# Design review of a nanobody against a Natronoarchaeum DUF7344 protein

The target is a DUF7344 domain-containing protein from Natronoarchaeum.

Target sequence: MSVTRFADDRALSEATLTSVVDPRRRAVLAALQGEQTVVDRRDLAAKVAAVENDAAPAAVEADAVDDVLLTLHHVHLPKLDDAGYLTYDTEENEIEPRTADVGEPPLLAEF

Starting nanobody, numbered sequentially rather than by an antibody scheme: DVQLVESGGGLVQAGGSLGLSCAASGTFTDRTIVGWYRQAPGKQREMVATSGSRSPPFYADSAKGRFTISRDNAKNTVYLQMNSLKPEDTAVYYCNYVLLLSTGGTERYWGQGTQVTVSS

Predicted complex (target, then binder):
């Protein structure tokens, strides 16, 4: 039994729940499922936009990708980084999934 | 229901500099993205620069190295310093305010715009 884990578990649990209620953040986690290497920010935005538009990535308009990219950069990637799902490198514009959590994120269905 | 008032636009010679400001009636918080877009006649409105609380500013390629966005959260004001201006920078510049809702959606607000004209 670890006191340190209790504090970390509480912070992670609250940040985790807040992170997965947003449909776009859920789409990000789904797009990263199974990824073992770094992912380019623009590539991730294209995958998310494709999922949101029920389209192949090649069929998604650049403006739609740019809109997703904006909110990923300023909001969603920082929140998912804080929650421990990924590491967001803003200098290289890369995302590194954290394998233990990204493949099977907690779902609200546990209720 | 956020109101945005841009100022600082005007006529400037190519190679010159101009500073824009935008005062917002809404509070700038860690859930606020503010920025500048521009629209030249007959063209689509395009992003120039955006600022949030968590990540570095996001710049369009055309603005990198020449423009600097900054914000003053105490004054609810966002700024755009434009250097090395070119005639193709001529456009109406719009302030944009994006509020991230707790439900996960967004609300976007726009100013009336301020004209920037760069003469050759």
């Amino acid at each position: 039994m670890s006191v340190t884990r209790f504090a970390d578990d509480r912070a992670l649990s609250e940040a985790t729940l807040t992170s997965v209620v947003d449909p776009r953040r859920r789409a990000v986690l789904a797009a990263l499922q199974g990824e073992q290497t770094v992912v380019d920010r623009r590539d991730l935005a294209a995958k998310v936009a494709a999922v949101e538009n029920d389209a192949a990535p090649a069929a998604v308009e650049a403006d739609a990708v740019d809109d997703v990219l904006l909110t990923l950069h300023h909001v969603h990637l920082p929140k998912l980084d804080d929650a421990g799902y990924l590491t967001y490198d803003t200098e290289e514009n890369e995302i590194e999934p954290r394998t233990a959590d990204v493949g099977e994120p907690p779902l609200l269905a546990e209720f | 229901d956020v109101q945005l008032v841009e100022s600082g636009g005007g006529l400037v010679q190519a190679g010159g500099s101009l500073g824009l400001s935008c005062a917002a009636s809404g509070t700038f918080t860690d859930r606020t993205i503010v920025g500048w877009y521009r629209q030249a006649p007959g063209k689509q409105r395009e992003m120039v620069a955006t600022s949030g609380s968590r990540s570095p500013p996001f710049y369009a390629d055309s603005a990198k190295g020449r423009f600097t966005i900054s914000r003053d959260n105490a004054k609810n004001t966002v700024y755009l310093q434009m250097n090395s201006l070119k005639p193709e920078d001529t456009a109406v510049y719009y302030c944009n305010y994006v509020l991230l809702l707790s439900t996960g959606g967004t609300e976007r607000y726009w100013g009336q715009g301020t004209q920037v004209t760069v003469s050759s």

Every structure and effect described here is a computed prediction, not a measurement.

## 1. Positions 55 and 58

Changing serine 55 to leucine and phenylalanine 58 to valine leaves the binder's predicted hold about as it was. Leu55 gives up a hydrogen bond to the target's His73 backbone but reaches its Pro78, Tyr88 and Thr90. The smaller Val58 loses target Arg41 and Leu69, so gains and losses may cancel. The starting design remains the parent sequence.

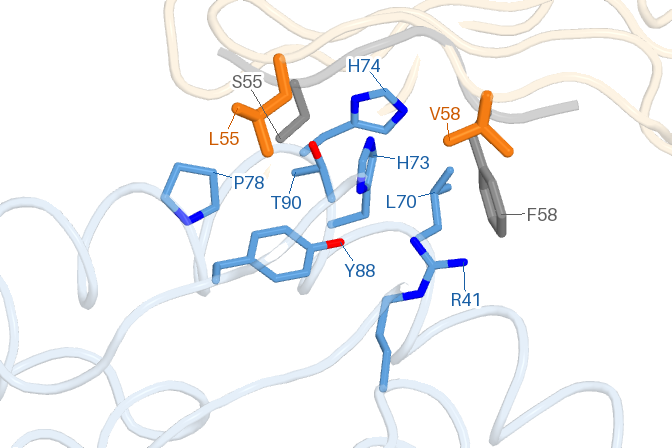
Serine 55 to leucine and phenylalanine 58 to valine (old gray, new orange), with target residues including His73, Pro78 and Tyr88 in blue. The close-ups each come from a single predicted structure, whose polar contacts are dashed; the text counts only contacts that most of the models share.

## 2. Positions 56 and 100

With proline 56 to serine and leucine 100 to phenylalanine, the binder is predicted to grip worse than the parent sequence. Phe100 adds target Thr71, but Ser56 loses target Thr90, and binder Arg54 loses its salt bridge to target Asp82. Removing proline's rigid ring may loosen CDR2.

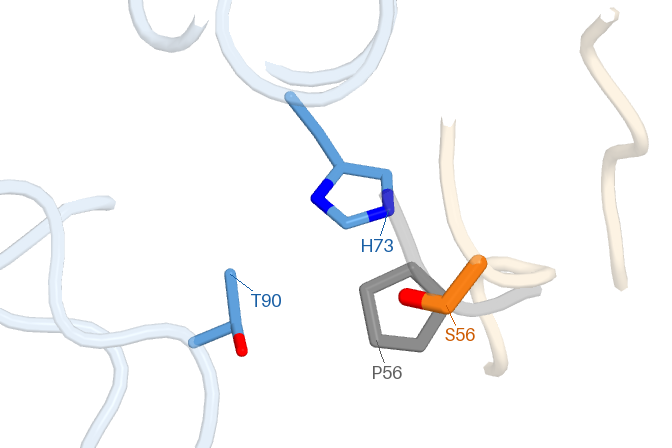
Proline 56 to serine, with target His73 and Thr90.

## 3. Positions 54 and 57

The variant with arginine 54 to tryptophan and proline 57 to leucine is predicted to perform worse than the parent sequence. Arg54 ordinarily lies against target Pro78 and pairs with target Asp82, while Pro57 only grazes target His73. The variant cannot be placed reliably, so the cause remains open.

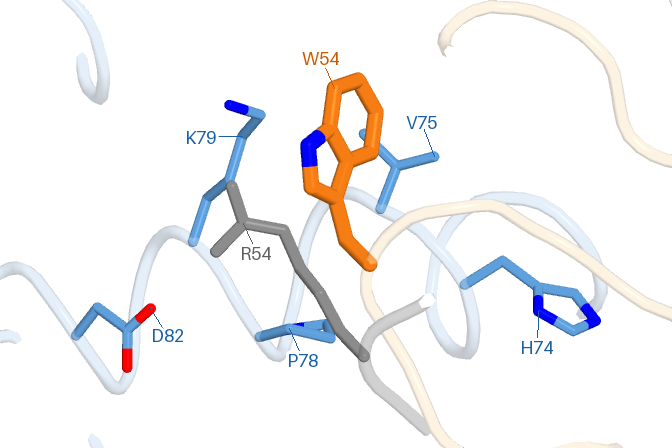
Arginine 54 to tryptophan, with target Pro78, Lys79 and Asp82.

## 4. Positions 56 and 100

Changing proline 56 to methionine and leucine 100 to lysine gives a weaker predicted binder than the parent sequence. Lys100 gains a salt bridge to target Asp22. Met56 keeps the backbone hydrogen bond to target His73 but misses target Thr90, again suggesting that proline's shape matters.

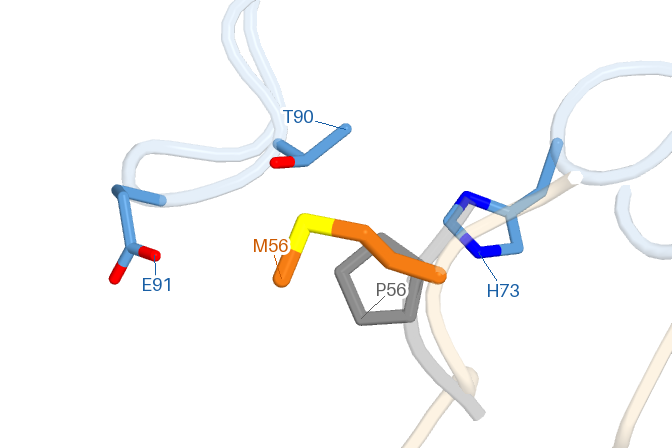
Proline 56 to methionine, with target His73, Thr90 and Glu91.

## 5. Positions 50 and 55

With threonine 50 to tyrosine and serine 55 to glutamine, predicted binding trails that of the parent sequence by far. Thr50 ordinarily touches target Leu70 and hydrogen-bonds to target His74. Tyrosine may be too large there, though no dependable pose emerges to show it.

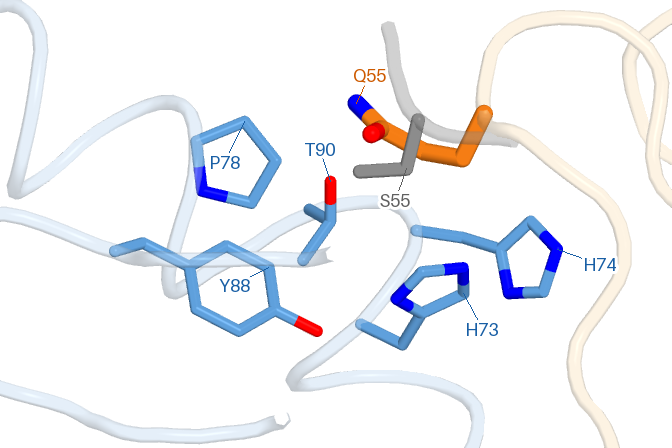
Serine 55 to glutamine, with target His73, His74 and Pro78.

## 6. Positions 50 and 58

Changing threonine 50 to isoleucine and phenylalanine 58 to tyrosine leaves the predicted hold far looser than the parent sequence's. Isoleucine lacks the hydroxyl that bonds to target His74, while tyrosine adds one to a ring that lay against target Leu69. Either could be costly, and the new contacts are uncertain.

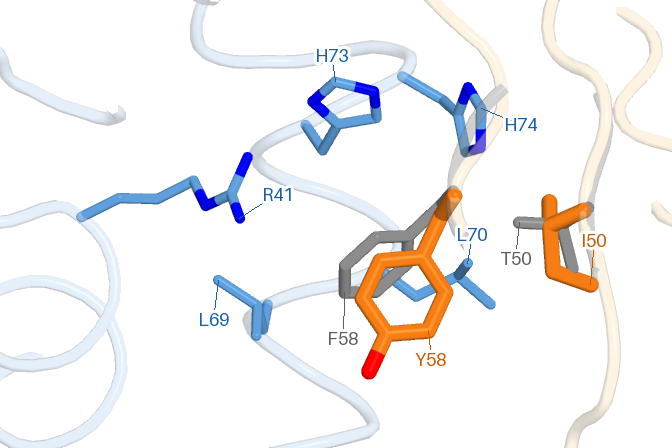
Threonine 50 to isoleucine and phenylalanine 58 to tyrosine, overlaid on the earlier pose with target Leu69, Leu70 and His74.

## 7. Positions 103 and 105

With threonine 103 to serine and glycine 105 to threonine, the binder is predicted to grip better. Ser103 just brushes target Pro23, Thr105 makes no lasting contact, and binder Arg31 approaches the like-charged target Lys79. These contacts do not explain the gain. Both replacements enter the parent sequence.

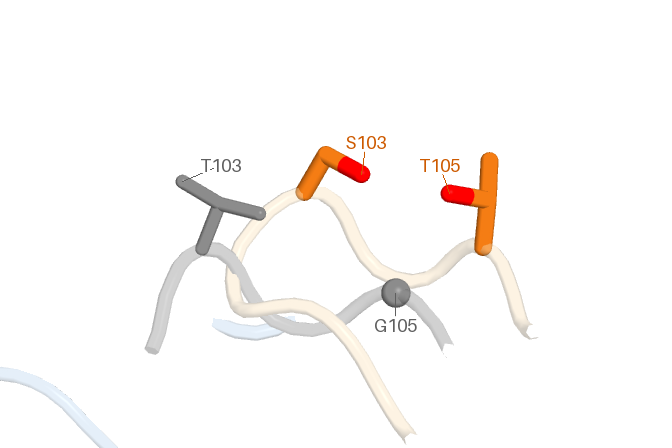
Threonine 103 to serine and glycine 105 to threonine, with no target residue near enough to draw.

## 8. Positions 50 and 103

The variant with threonine 50 to valine and serine 103 to glycine is predicted to perform far worse than the new parent sequence. Valine nearly matches threonine's shape but cannot hydrogen-bond to target His74. That points to the hydroxyl, although the pose is unresolved and Gly103 may contribute.

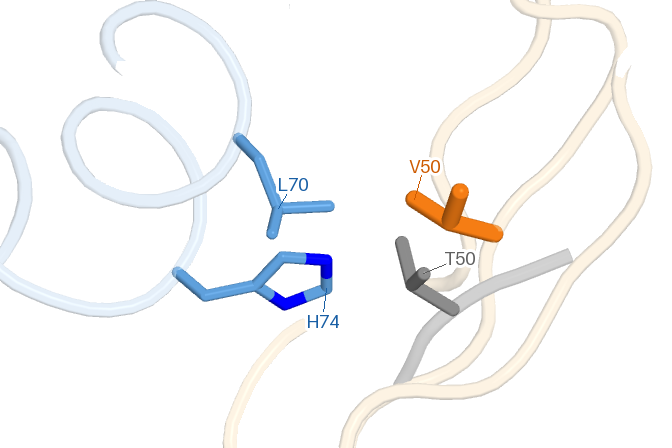
Threonine 50 to valine, with target Leu70 and His74.

## 9. Positions 33 and 57

Changing isoleucine 33 to arginine and proline 57 to aspartate gives a far weaker predicted binder than the parent sequence. Ile33 ordinarily rests on target Thr71, His74 and Val75. No reliable placement results, but burying a charge against that patch is plausibly unfavorable.

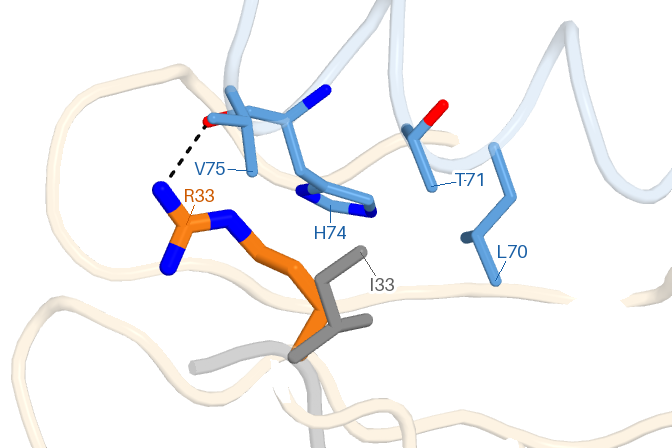
Isoleucine 33 to arginine, with target Thr71, His74 and Val75.

## 10. Positions 33 and 52

With isoleucine 33 to leucine and glycine 52 to arginine, modelled binding falls far behind that of the parent sequence. Leu33 trades target Thr71 and Val75 for Leu70, and Arg52 puts a long side chain against target His74, where glycine bonded through its backbone. The binder shifts, perhaps from crowding, and its Arg54 leaves target Pro78.

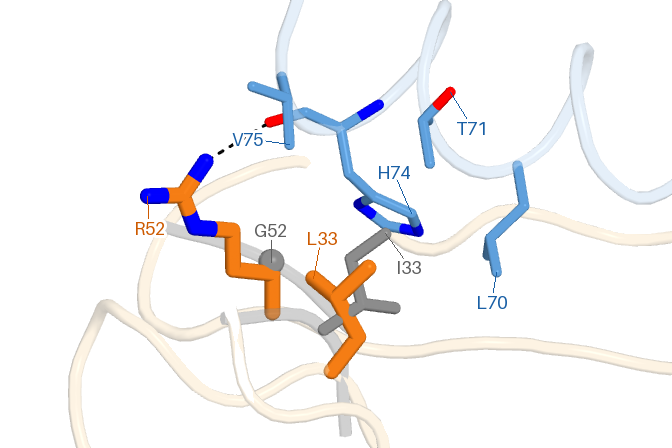
Isoleucine 33 to leucine and glycine 52 to arginine, with target Leu70, Thr71, His74 and Val75.

## 11. Positions 33 and 54

Changing isoleucine 33 to proline and arginine 54 to alanine leaves the expected hold far looser than the parent sequence's. Proline may distort the binder's backbone opposite target His74, and alanine cannot form the salt bridge to target Asp82. Without a trustworthy pose, both explanations are tentative.

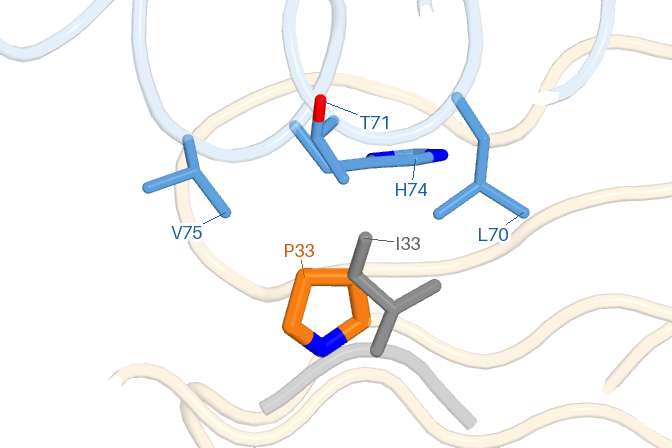
Isoleucine 33 to proline, with target Thr71, His74 and Val75.

## 12. Positions 57 and 104

With proline 57 to serine and glycine 104 to leucine, the binder is predicted to grip far worse than the parent sequence. Leu104 settles against target Pro23 and Arg24, but the pose moves and binder Ile33 loses target Thr71. Added bulk in CDR3 or a more flexible CDR2 could be responsible.

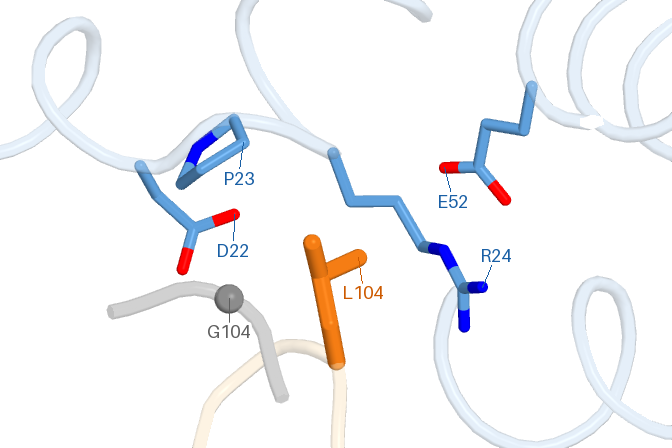
Glycine 104 to leucine, with target Asp22, Pro23 and Arg24.

## 13. Positions 55 and 58

The variant with serine 55 to glycine and phenylalanine 58 to methionine is predicted to perform better than the parent sequence. Gly55 gives up target His73. Met58 releases target Arg41 but keeps Leu69, Leu70 and His73, and binder Thr50 now also nestles against target His74. Flexible methionine and compact glycine may together let CDR2 seat better. Both replacements are carried forward.

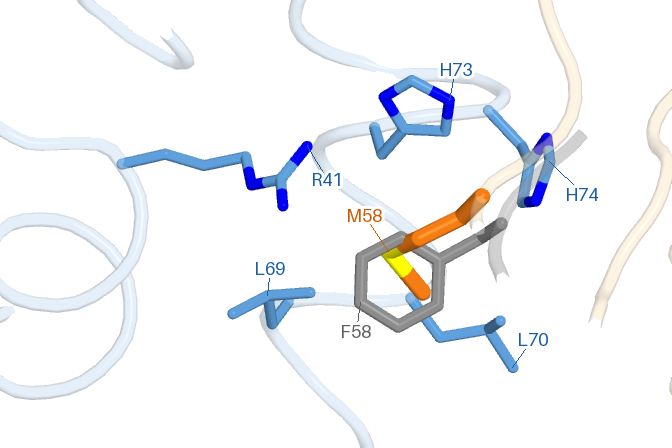
Phenylalanine 58 to methionine, with target Arg41, Leu69, Leu70 and His73.

## 14. Positions 104 and 108

Changing glycine 104 to threonine and arginine 108 to lysine gives a binder predicted to be about equivalent to the parent sequence, which stays unchanged. Lys108 preserves the salt bridge to target Asp67. Thr104 gains target Arg24, perhaps offsetting contacts lost elsewhere with target Thr71 and Val75.

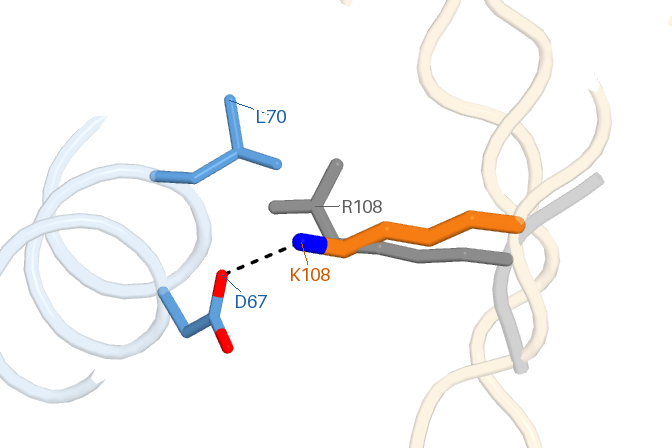
Arginine 108 to lysine, with target Asp67 and Leu70.

## 15. Positions 50 and 56

With threonine 50 to histidine and proline 56 to glycine, computed binding trails that of the parent sequence. His50 retains the hydrogen bond to target His74, possibly why the drop is smaller than with other replacements there. Gly56 loses target Thr90, and binder Met58 loses target Leu70.

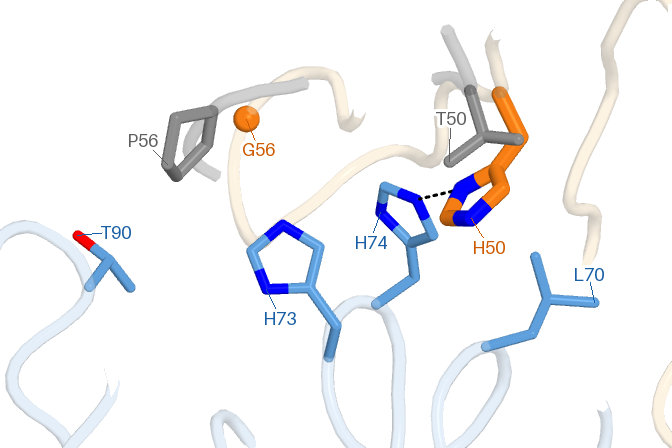
Threonine 50 to histidine and proline 56 to glycine, with target Leu70, His73, His74 and Thr90.

## 16. Positions 32 and 108

Changing threonine 32 to valine and arginine 108 to lysine leaves the predicted hold about as it was. Neither residue at 32 steadily engages the target, and Lys108 again pairs with target Asp67, suggesting that either positive side chain serves. The parent sequence stands.

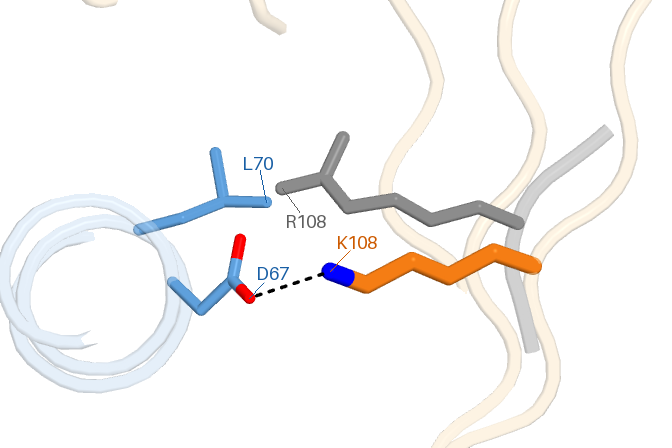
Arginine 108 to lysine, beside target Asp67 and Leu70.

## 17. Positions 54 and 108

With arginine 54 to leucine and arginine 108 to lysine, the binder is expected to grip about the same. Lys108 keeps target Asp67. Leu54 forfeits the salt bridge to target Asp82 but lies against its Pro78 and Lys79, so nonpolar contact may suffice. Neither replacement is kept.

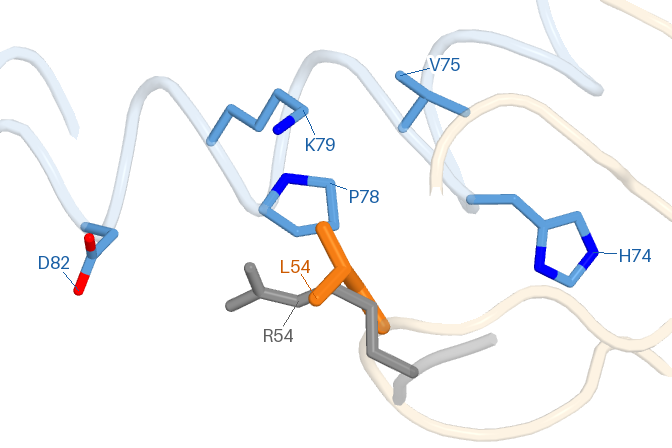
Arginine 54 to leucine, with target Pro78, Lys79 and Asp82.

## 18. Positions 52 and 56

The variant with glycine 52 to histidine and proline 56 to leucine is predicted to perform worse than the parent sequence. His52 touches target His74 and Val75 but loses the backbone hydrogen bond to His74, and Leu56 misses target Thr90. The added bulk may disturb the fit of CDR2.

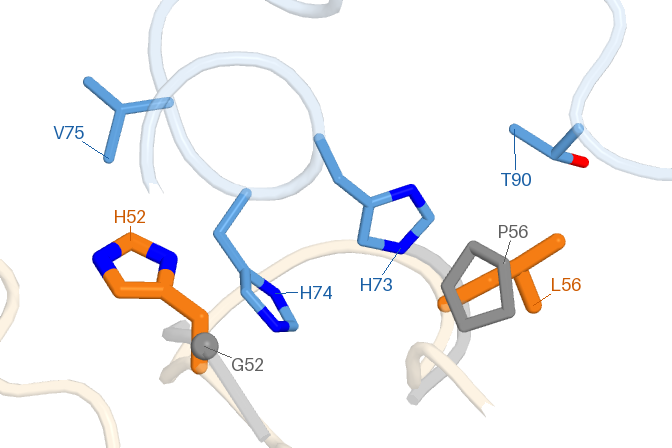
Glycine 52 to histidine and proline 56 to leucine, with target His73, His74, Val75 and Thr90.

## 19. Positions 51 and 54

Changing serine 51 to glycine and arginine 54 to glutamine gives a binder predicted to be about equivalent to the parent sequence. Position 51 still only skims target His74. Gln54 stays on target Pro78 and hydrogen-bonds to target Asp82, again suggesting that the charge is dispensable. Neither replacement is kept.

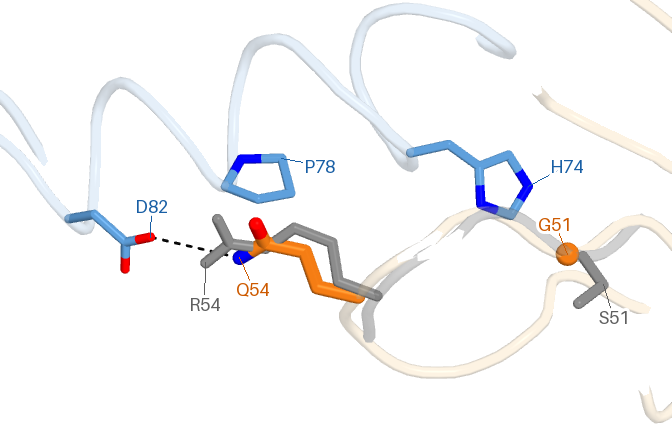
Serine 51 to glycine and arginine 54 to glutamine, with target His74, Pro78 and Asp82.

## The resulting design

The best design comes from trial 13 and carries Gly55, Met58, Ser103 and Thr105. It is predicted to bind far better than the start, with moderate confidence in the modelled interface.

Final sequence: DVQLVESGGGLVQAGGSLGLSCAASGTFTDRTIVGWYRQAPGKQREMVATSGSRGPPMYADSAKGRFTISRDNAKNTVYLQMNSLKPEDTAVYYCNYVLLLSSGTTERYWGQGTQVTVSS

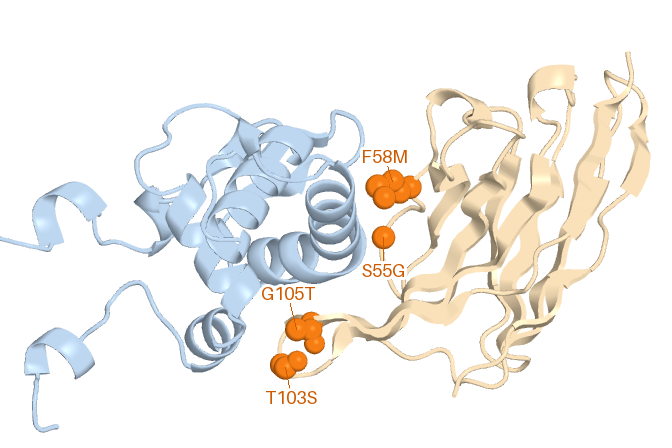
The final complex, with the target pale blue, the binder pale orange and the changed side chains as orange spheres.

## What the target wants

The predictions favor a binder fitted closely to the target's helical surface from Asp67 to Asp82, centered on His73 and His74. Because all replacements come in pairs, individual preferences are inferences.

At the center, they favor binder Ile33 for nonpolar contact, a small hydrogen-bonding Thr50 and an unobstructed Gly52 backbone, all meeting target His74. Binder Pro56 bonds through its backbone to target His73 and rests on Thr90. Met58, paired with Gly55, suits the target's Leu69 and Leu70, while binder Val98 and Leu100 cover target Leu70 and Val75.

The edges appear more tolerant. Arginine or lysine at binder position 108 pairs with target Asp67, and arginine, leucine or glutamine at 54 covers target Pro78.

The predictions argue against removing the hydroxyl at binder position 50, adding bulk at 52, or replacing Ile33, Pro56 or Pro57. Every variant that does so fares worse, even when it gains contacts elsewhere.